# Mutational analysis of a minibinder against a bacterial globin domain

The target was a globin domain-containing protein from Gammaproteobacteria; its sequence may represent one domain of a larger protein.

Target sequence: MNTVALFNDSFEKCLHGRYSTFFERFYRNFEQRQPEVRRMFQGTDVQRRYDMFEESILILVDYSANGTASENLERLATLHTSKGATPEMFDEWMDALIQTLREVDPQFDDNAEFAWRDILSTGLEYLKNSARVAIQKSS

Starting design: MDIILDLLKDFIRKFAPENADKYIEILDNGEVKTDEDIEEFLDEVSKDIENSDKFEIYKYIIKHQFKRVAERQ

Here is the predicted structure of the unmutated complex.
Amino acid sequence: MNTVALFNDSFEKCLHGRYSTFFERFYRNFEQRQPEVRRMFQGTDVQRRYDMFEESILILVDYSANGTASENLERLATLHTSKGATPEMFDEWMDALIQTLREVDPQFDDNAEFAWRDILSTGLEYLKNSARVAIQKSS
Amino acid sequence: MDIILDLLKDFIRKFAPENADKYIEILDNGEVKTDEDIEEFLDEVSKDIENSDKFEIYKYIIKHQFKRVAERQ
Repeated sequence: MNTVALFNDSFEKCLHGRYSTFFERFYRNFEQRQPEVRRMFQGTDVQRRYDMFEESILILVDYSANGTASENLERLATLHTSKGATPEMFDEWMDALIQTLREVDPQFDDNAEFAWRDILSTGLEYLKNSARVAIQKSS
Repeated sequence: MDIILDLLKDFIRKFAPENADKYIEILDNGEVKTDEDIEEFLDEVSKDIENSDKFEIYKYIIKHQFKRVAERQ
């Protein structure tokens, strides 16, 4: 199984030429899972939200490829902890992403889901650990 | 875009170190602006990168970002 090829094929099918449809559904799904997300994106325009999504994907992929946290991953972690993000919020982000991929691609299957989770999971664990540490320090 | 280019530069430094300064200067000088520019640039960088599956992900996402930005203009 080539997880990189599965990820790239899925990304192209779901997002190429379909960005506004995909992201509208994604943010709706994410907000339904985590209503506090609406407040976190308050005042952020739609194009900036799309840019932030792509940036987040590359930041997470970068961690998977390099094995060390980039300055951008550290800034992302700090931004989210300063806004009160919890480990649960990152899990719900991933689950909302998979939900949306399955909704927009009828052929999205368990192998594609594994590819997305495999490629993004190590960076997400970094963000979740950062949130755990921030919570412990504030208690 | 700036975060995307920063990540690309970091990738280039790690996986194509011999020519990294050249590639980074091309990016810093603003010589890569269009869909065609990024395609040519990434093809050239690919010649110096040893078998990195993750670079294929970078190429897809970066090309997509450039195309989307170009369409806004």

The site was largely helical. Hydrophobic target residues, including Val4, Phe7, Phe11, Leu58 and Val61, lay alongside the acidic Asp51, Glu54 and Glu55. The 73-residue minibinder met this surface with helices 1 and 4. None of the designs was made or assayed, so all structures and binding effects are predictions. Each round mutated the best design so far and was compared with it.

## 1. H64R and Q65I

In binder helix 4, His64 contacted the target's His16 and Tyr19 and hydrogen-bonded to Glu54, while Gln65 hydrogen-bonded to target Asp51. The variant carrying H64R and Q65I underperformed in silico and was dropped. It could not be placed reliably on the target. Isoleucine cannot hydrogen-bond through its side chain, which may have mattered beside these carboxylates.

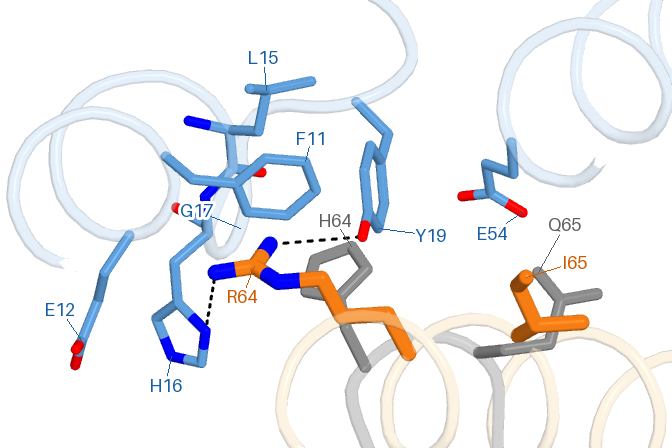
H64R and Q65I near target Phe11, His16, Tyr19 and Glu54, with old side chains gray, new ones orange and target residues blue. In every panel, a dashed line is a polar contact in that particular model; some don't hold up in repeat predictions, and the text doesn't count them.

## 2. F15A and D53F

F15A shortened a helix 1 residue that grazed the target's Ala65 and Asn66, and D53F replaced a helix 4 aspartate resting on target Val4. The pair came out behind in the prediction. With no dependable binding mode, the cause remained unclear, and the starting design stayed.

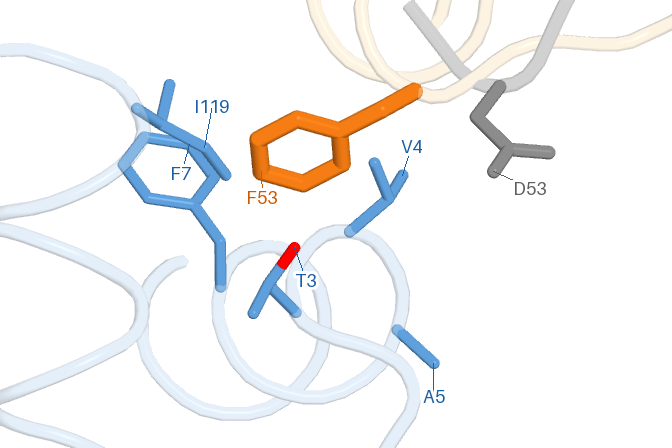
D53F near target Thr3, Val4 and Phe7, with the variant laid onto the earlier design's pose.

## 3. Y60H and Q65R

Y60H changed a helix 4 residue lying against target Asn8, and Q65R changed the hydrogen-bond partner of target Asp51. This variant was predicted to bind far more tightly, and both mutations were carried forward. His60 retained the contact and added a hydrogen bond to target Glu12. Arg65 formed salt bridges with the target's Asp51, Glu54 and Glu55. Charge complementarity probably helped, although neither mutation was tried alone.

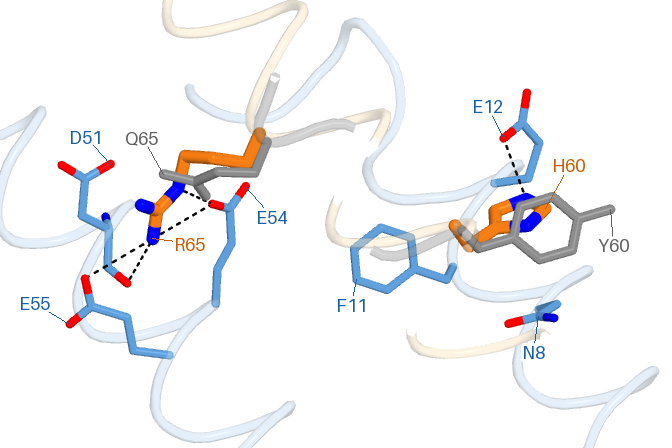
Q65R and Y60H with target Asn8, Glu12, Asp51, Glu54 and Glu55.

## 4. I3K and R68I

The binder's Ile3, in helix 1, touched target Glu55. Its Arg68, in helix 4, lay against the target's Tyr19 and Tyr50, hydrogen-bonded to Gln47 and formed salt bridges with Asp51 and Glu54. With I3K and R68I, the design underperformed badly in silico and was discarded. Its placement was uncertain, but removing a positive charge from the acidic patch was a plausible cause.

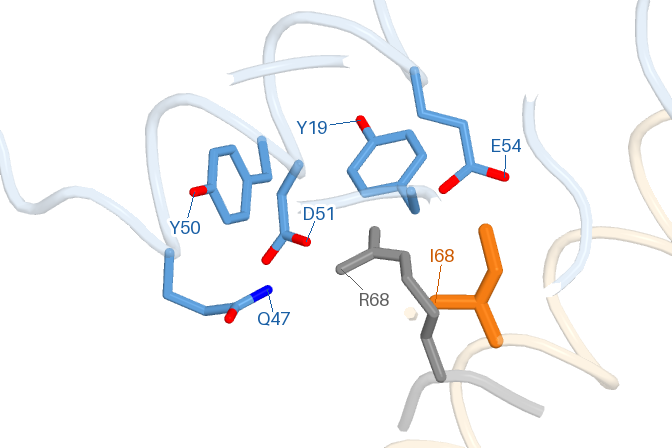
R68I with target Tyr19, Gln47, Tyr50, Asp51 and Glu54.

## 5. K14L and I57T

K14L removed a helix 1 hydrogen-bond donor to target Asn66. I57T altered a helix 4 residue nestled among the target's Val4, Phe7, Val61 and Ile119. Predicted binding was much weaker, so neither was kept. Leu14 merely touched Asn66, while Thr57 hydrogen-bonded to target Asn8 but lost Val4 and Ile119. A small polar side chain probably suited this hydrophobic pocket poorly.

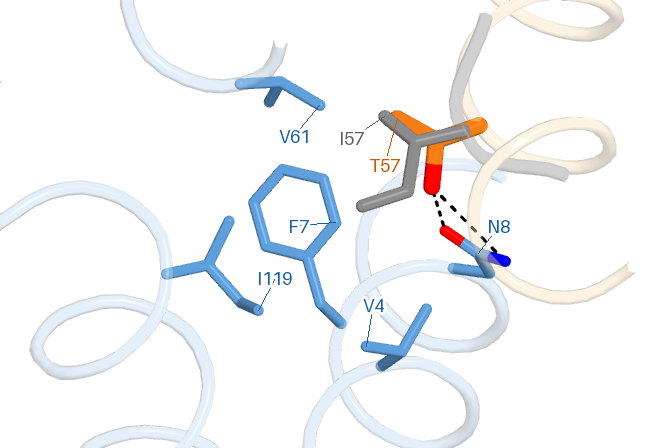
I57T with target Val4, Phe7, Asn8, Val61 and Ile119.

## 6. I4P and R68K

I4P replaced a helix 1 residue touching the target's Glu55 and Leu58, and R68K replaced the arginine spanning target Asp51 and Glu54. The variant fell far behind in the prediction and was set aside. Pro4 retained only Leu58, and Lys68 only target Tyr19 and Glu54. Proline may have disturbed the helix, and lysine cannot reproduce arginine's broad hydrogen-bonding group.

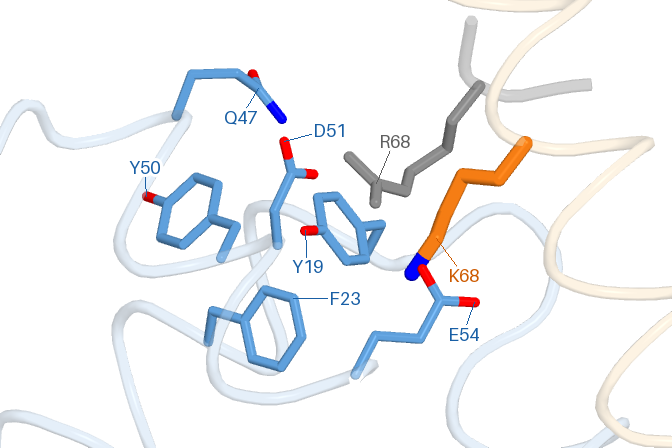
R68K with target Tyr19, Gln47, Tyr50, Asp51 and Glu54.

## 7. I3L

I3L exchanged the helix 1 isoleucine against target Glu55 for its isomer. It outperformed the best design so far in silico and was retained. Leu3 touched the same residue, while nearby contacts shifted, with binder Leu7 moving from target Leu58 to Glu55. These changes offered no clear explanation, though leucine's greater helix propensity may have contributed.

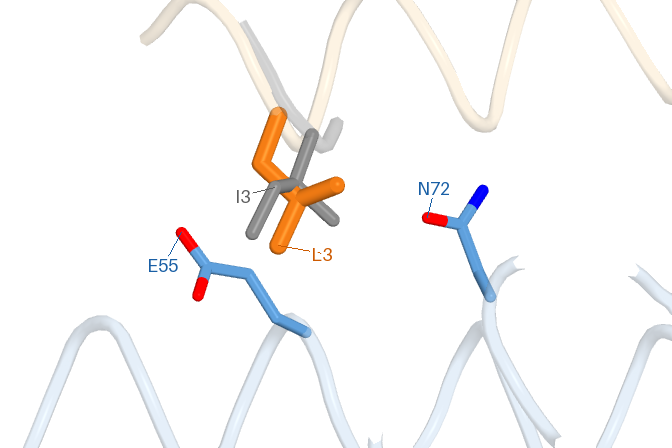
I3L with target Glu55 and Asn72.

## 8. I61M

The binder's Ile61, in helix 4, sat against the target's Phe11, Glu54, Ile57 and Leu58. I61M was predicted to bind much more weakly and was rejected. Met61 had the same partners, so its contacts did not explain the loss. A longer, more flexible side chain may have been harder to accommodate.

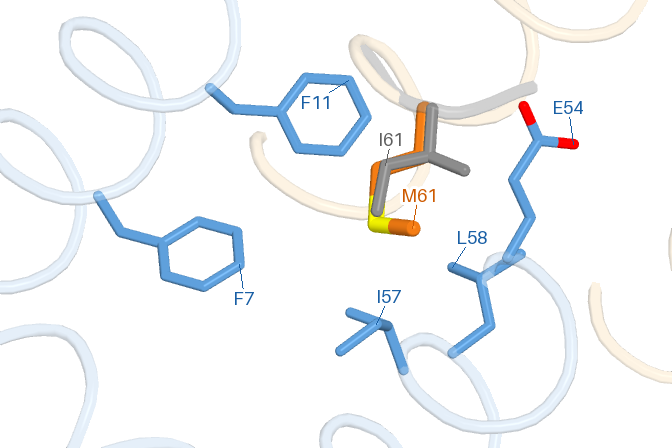
I61M with target Phe7, Phe11, Glu54, Ile57 and Leu58.

## 9. I61L and R65K

I61L changed the same residue beside target Phe11 and Leu58, while R65K changed the arginine bridging target Asp51, Glu54 and Glu55. Together they underperformed by a wide margin in silico, and neither was adopted. Leu61 traded the target's Glu54 and Ile57 for Val61, and Lys65 lost the Glu55 salt bridge. Altered hydrophobic shape, reduced charge pairing or both could have been responsible.

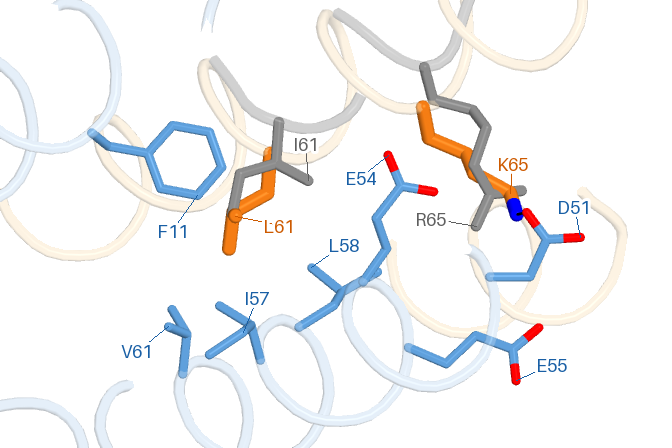
I61L and R65K with target Phe11, Asp51, Glu54, Glu55, Leu58 and Val61.

## 10. F11Y and I61V

F11Y added a hydroxyl to a helix 1 ring touching target Ala65, and I61V shortened the residue beside target Phe11 and Leu58. The variant came out far ahead in the prediction and became the best design so far. Tyr11 additionally reached target Asn66. Binder Val61 contacted the target's Phe7, Phe11, Leu58 and Val61, and binder Leu3 gained target Leu58, Ile59 and Asn72. A compact, beta-branched residue may have let the helices settle better, but the tyrosine's share could not be separated.

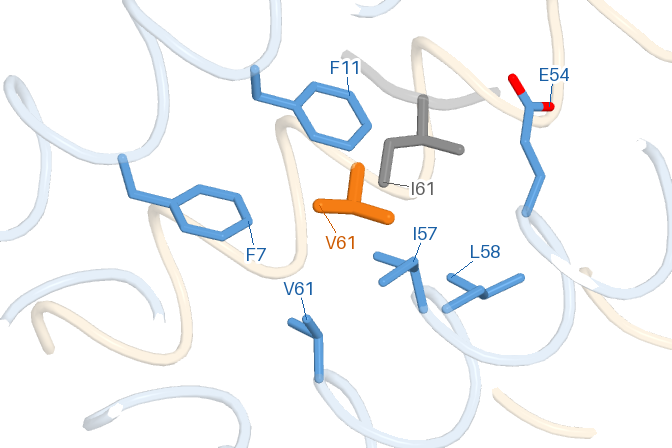
I61V with target Phe7, Phe11, Leu58 and Val61.

## 11. I57L and R68K

Binder Ile57 touched the target's Val4, Phe7 and Ile119. Arg68 now hydrogen-bonded to the target backbone at Leu15 and Gly17, lay against Tyr19 and paired with Glu54. Combining I57L with R68K gave much weaker predicted binding, and both were discarded. Leu57 kept its partners and added target Val61, whereas Lys68 only brushed the target's His16 and Glu54. Loss of the arginine's network therefore seemed the likelier cause.

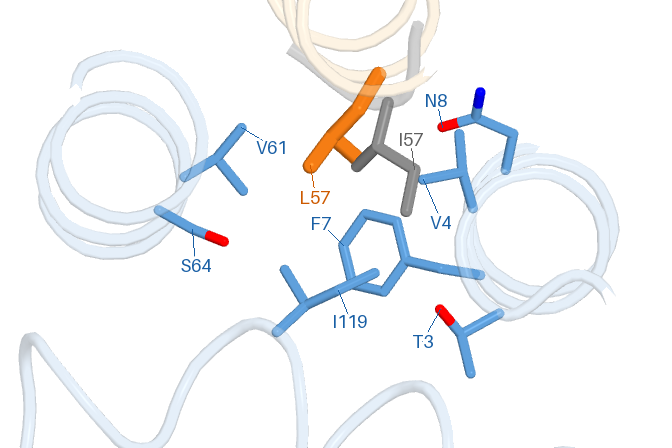
I57L with target Val4, Phe7, Val61 and Ile119.

## 12. D6F and R72L

D6F replaced a helix 1 residue in marginal contact with target Asn72, and R72L replaced a helix 4 residue salt-bridged to target Asp51. In silico, the pair underperformed heavily and was dropped. No trustworthy complex emerged. Losing the salt bridge and exposing hydrophobic groups at the polar rim may both have been unfavorable.

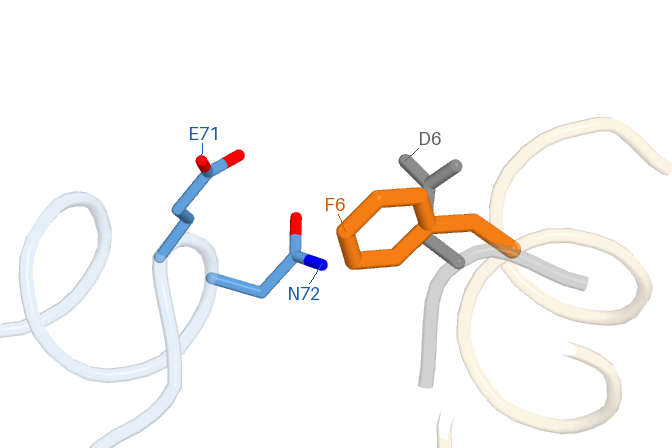
D6F with target Glu71 and Asn72.

## 13. D53G and V61R

D53G removed the side chain resting on target Val4, and V61R altered the residue among the target's Phe7, Phe11, Leu58 and Val61. The design was predicted to bind far more weakly and was not kept. Gly53 made no consistent contact. Arg61 bonded to target Asn8 and Glu12 but lost Phe7 and Leu58. The new polar interactions apparently did not offset poorer hydrophobic packing, and glycine may also have loosened the helix.

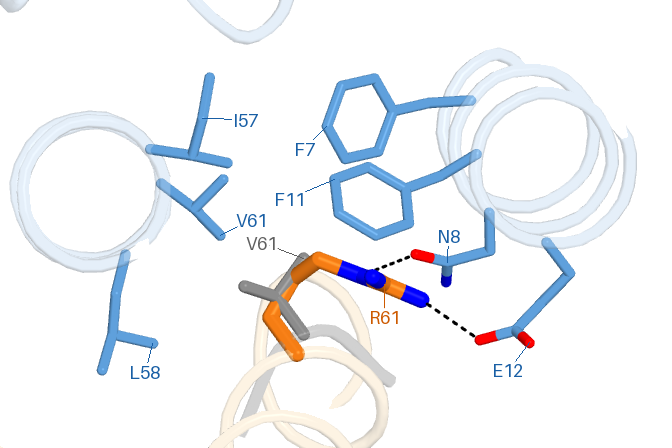
V61R with target Phe7, Asn8, Phe11, Glu12, Leu58 and Val61.

## 14. E56D

E56D shortened a helix 4 glutamate lying against target Val4. This mutation alone put the design far behind in the prediction, so glutamate stayed. Asp56 scarcely reached the target's Val4 and Asn8, and binder Lys54 lost target Ser64 and Ile119. Since the charge was unchanged, shorter reach or aspartate's lower helix propensity probably mattered.

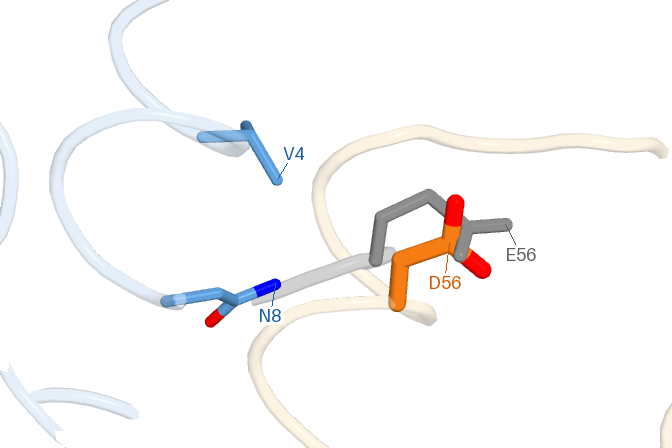
E56D with target Val4 and Asn8.

## 15. I57K and R65Y

I57K placed a charge at the position facing the target's Val4, Phe7 and Ile119, while R65Y removed the arginine paired with target Asp51, Glu54 and Glu55. The variant greatly underperformed in silico and was abandoned. Its binding mode was unresolved, but each new residue appeared chemically mismatched to the surface its predecessor had faced.

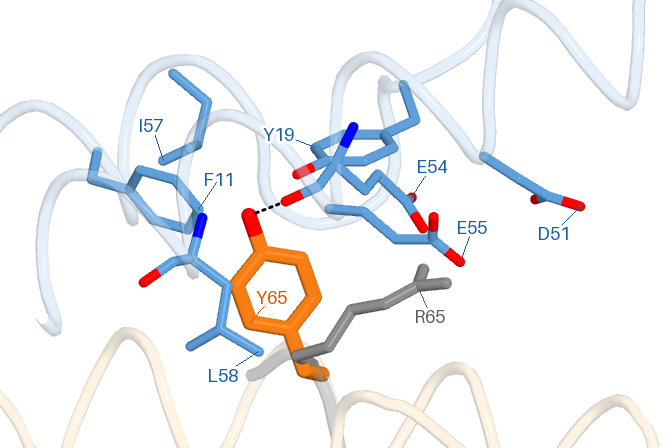
R65Y with target Asp51, Glu54, Glu55 and Leu58.

## 16. L3K and H60Y

Binder Leu3 contacted the target's Glu55, Leu58, Ile59 and Asn72, and His60 contacted target Asn8 and Phe11. L3K with the reversion H60Y was predicted to bind much more weakly and was rejected. Lys3 hydrogen-bonded to Asn72 but lost Leu58 and Ile59 and approached the like-charged target Arg75. Tyr60 exchanged Phe11 for target Glu12. Lost hydrophobic contact and charge repulsion were both plausible causes.

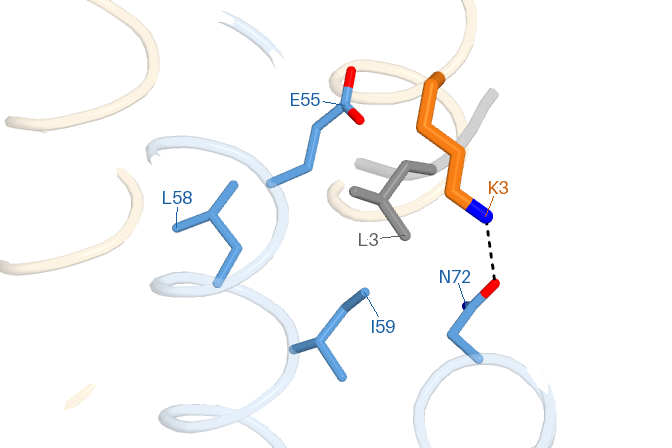
L3K with target Glu55, Leu58, Ile59 and Asn72.

## 17. F55W and R72K

In helix 4, F55W enlarged a residue that grazed target Ala65, and R72K changed the salt-bridge partner of target Asp51. The pair came out far behind in the prediction and was not carried forward. Trp55 had no persistent target contact, and Lys72 touched target Gln47 instead of Asp51. Binder Leu3 also lost target Leu58, Ile59 and Asn72, suggesting that helix 1 had shifted.

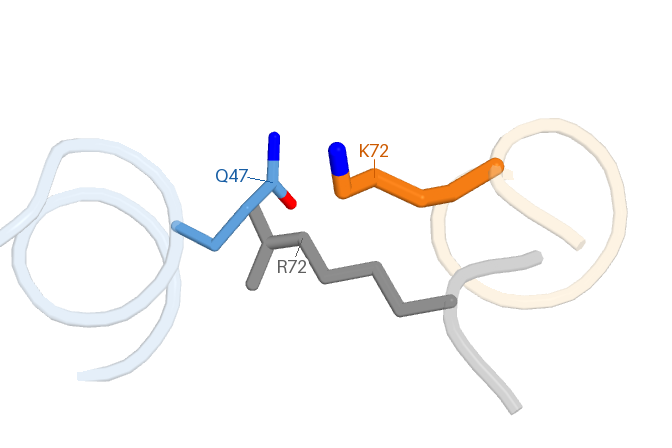
R72K with target Gln47, with the old binder laid onto the new pose.

## 18. I57A

I57A truncated the residue touching the target's Val4, Phe7 and Ile119. It underperformed in silico, and isoleucine was retained. Ala57 reached only Phe7, probably leaving the pocket underfilled. The loss was smaller than in the paired rounds involving this position, whose second mutations may have added to their deficits.

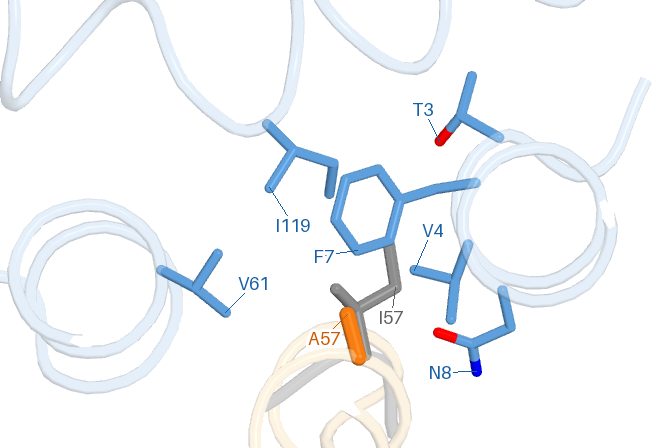
I57A with target Val4, Phe7 and Ile119.

## 19. F15T

F15T replaced the helix 1 ring lying against target Asn66. The variant was predicted to bind far more weakly and was discarded. Thr15 made only glancing contact, and binder Leu3 again lost target Leu58, Ile59 and Asn72. The phenylalanine may have helped position the whole helix.

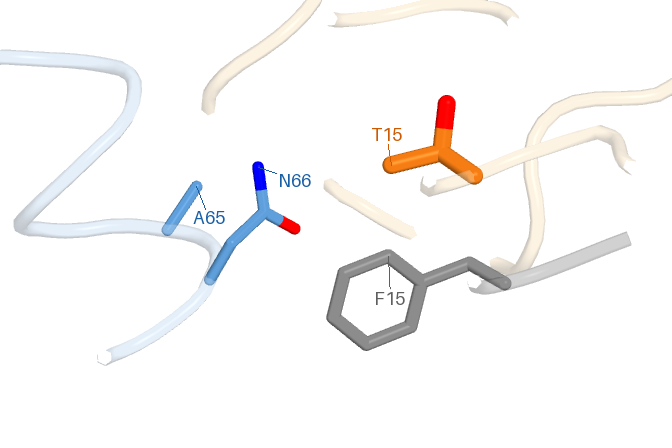
F15T with target Ala65 and Asn66.

## Final design and interface requirements

The best design overall came from round 10 and carried I3L, F11Y, Y60H, I61V and Q65R. It far outperformed the starting design in silico, with a confidently modelled interface.

Final sequence: MDLILDLLKDYIRKFAPENADKYIEILDNGEVKTDEDIEEFLDEVSKDIENSDKFEIYKHVIKHRFKRVAERQ

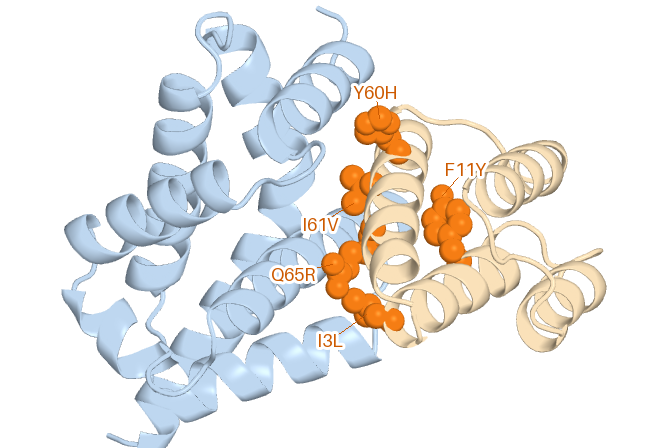
The final complex, with the target pale blue, the binder pale orange and side chains differing from the start as orange spheres.

The predictions favored a closely fitted hydrophobic center on helix 4, with isoleucine at binder position 57 against target Val4, Phe7 and Ile119, and a compact valine at 61 against target Phe11 and Leu58. Beside it, they favored arginines at binder positions 65, 68 and 72, facing the target's acidic Asp51, Glu54 and Glu55. Every variant with lysine at one of these positions fell behind, although each carried a second mutation. Binder Glu56, His60 and His64 lined the edge, with glutamate preferred to aspartate at 56.

On helix 1, the predictions favored leucine at 3, near target Leu58 and Ile59, and phenylalanine at 15, near target Asn66. Tyrosine at 11 was supported only together with I61V. The changes to avoid, by these predictions, were charged residues at binder positions 3, 57 and 61, a small side chain at 57, a long one at 61, and loss of the arginines facing the acidic patch.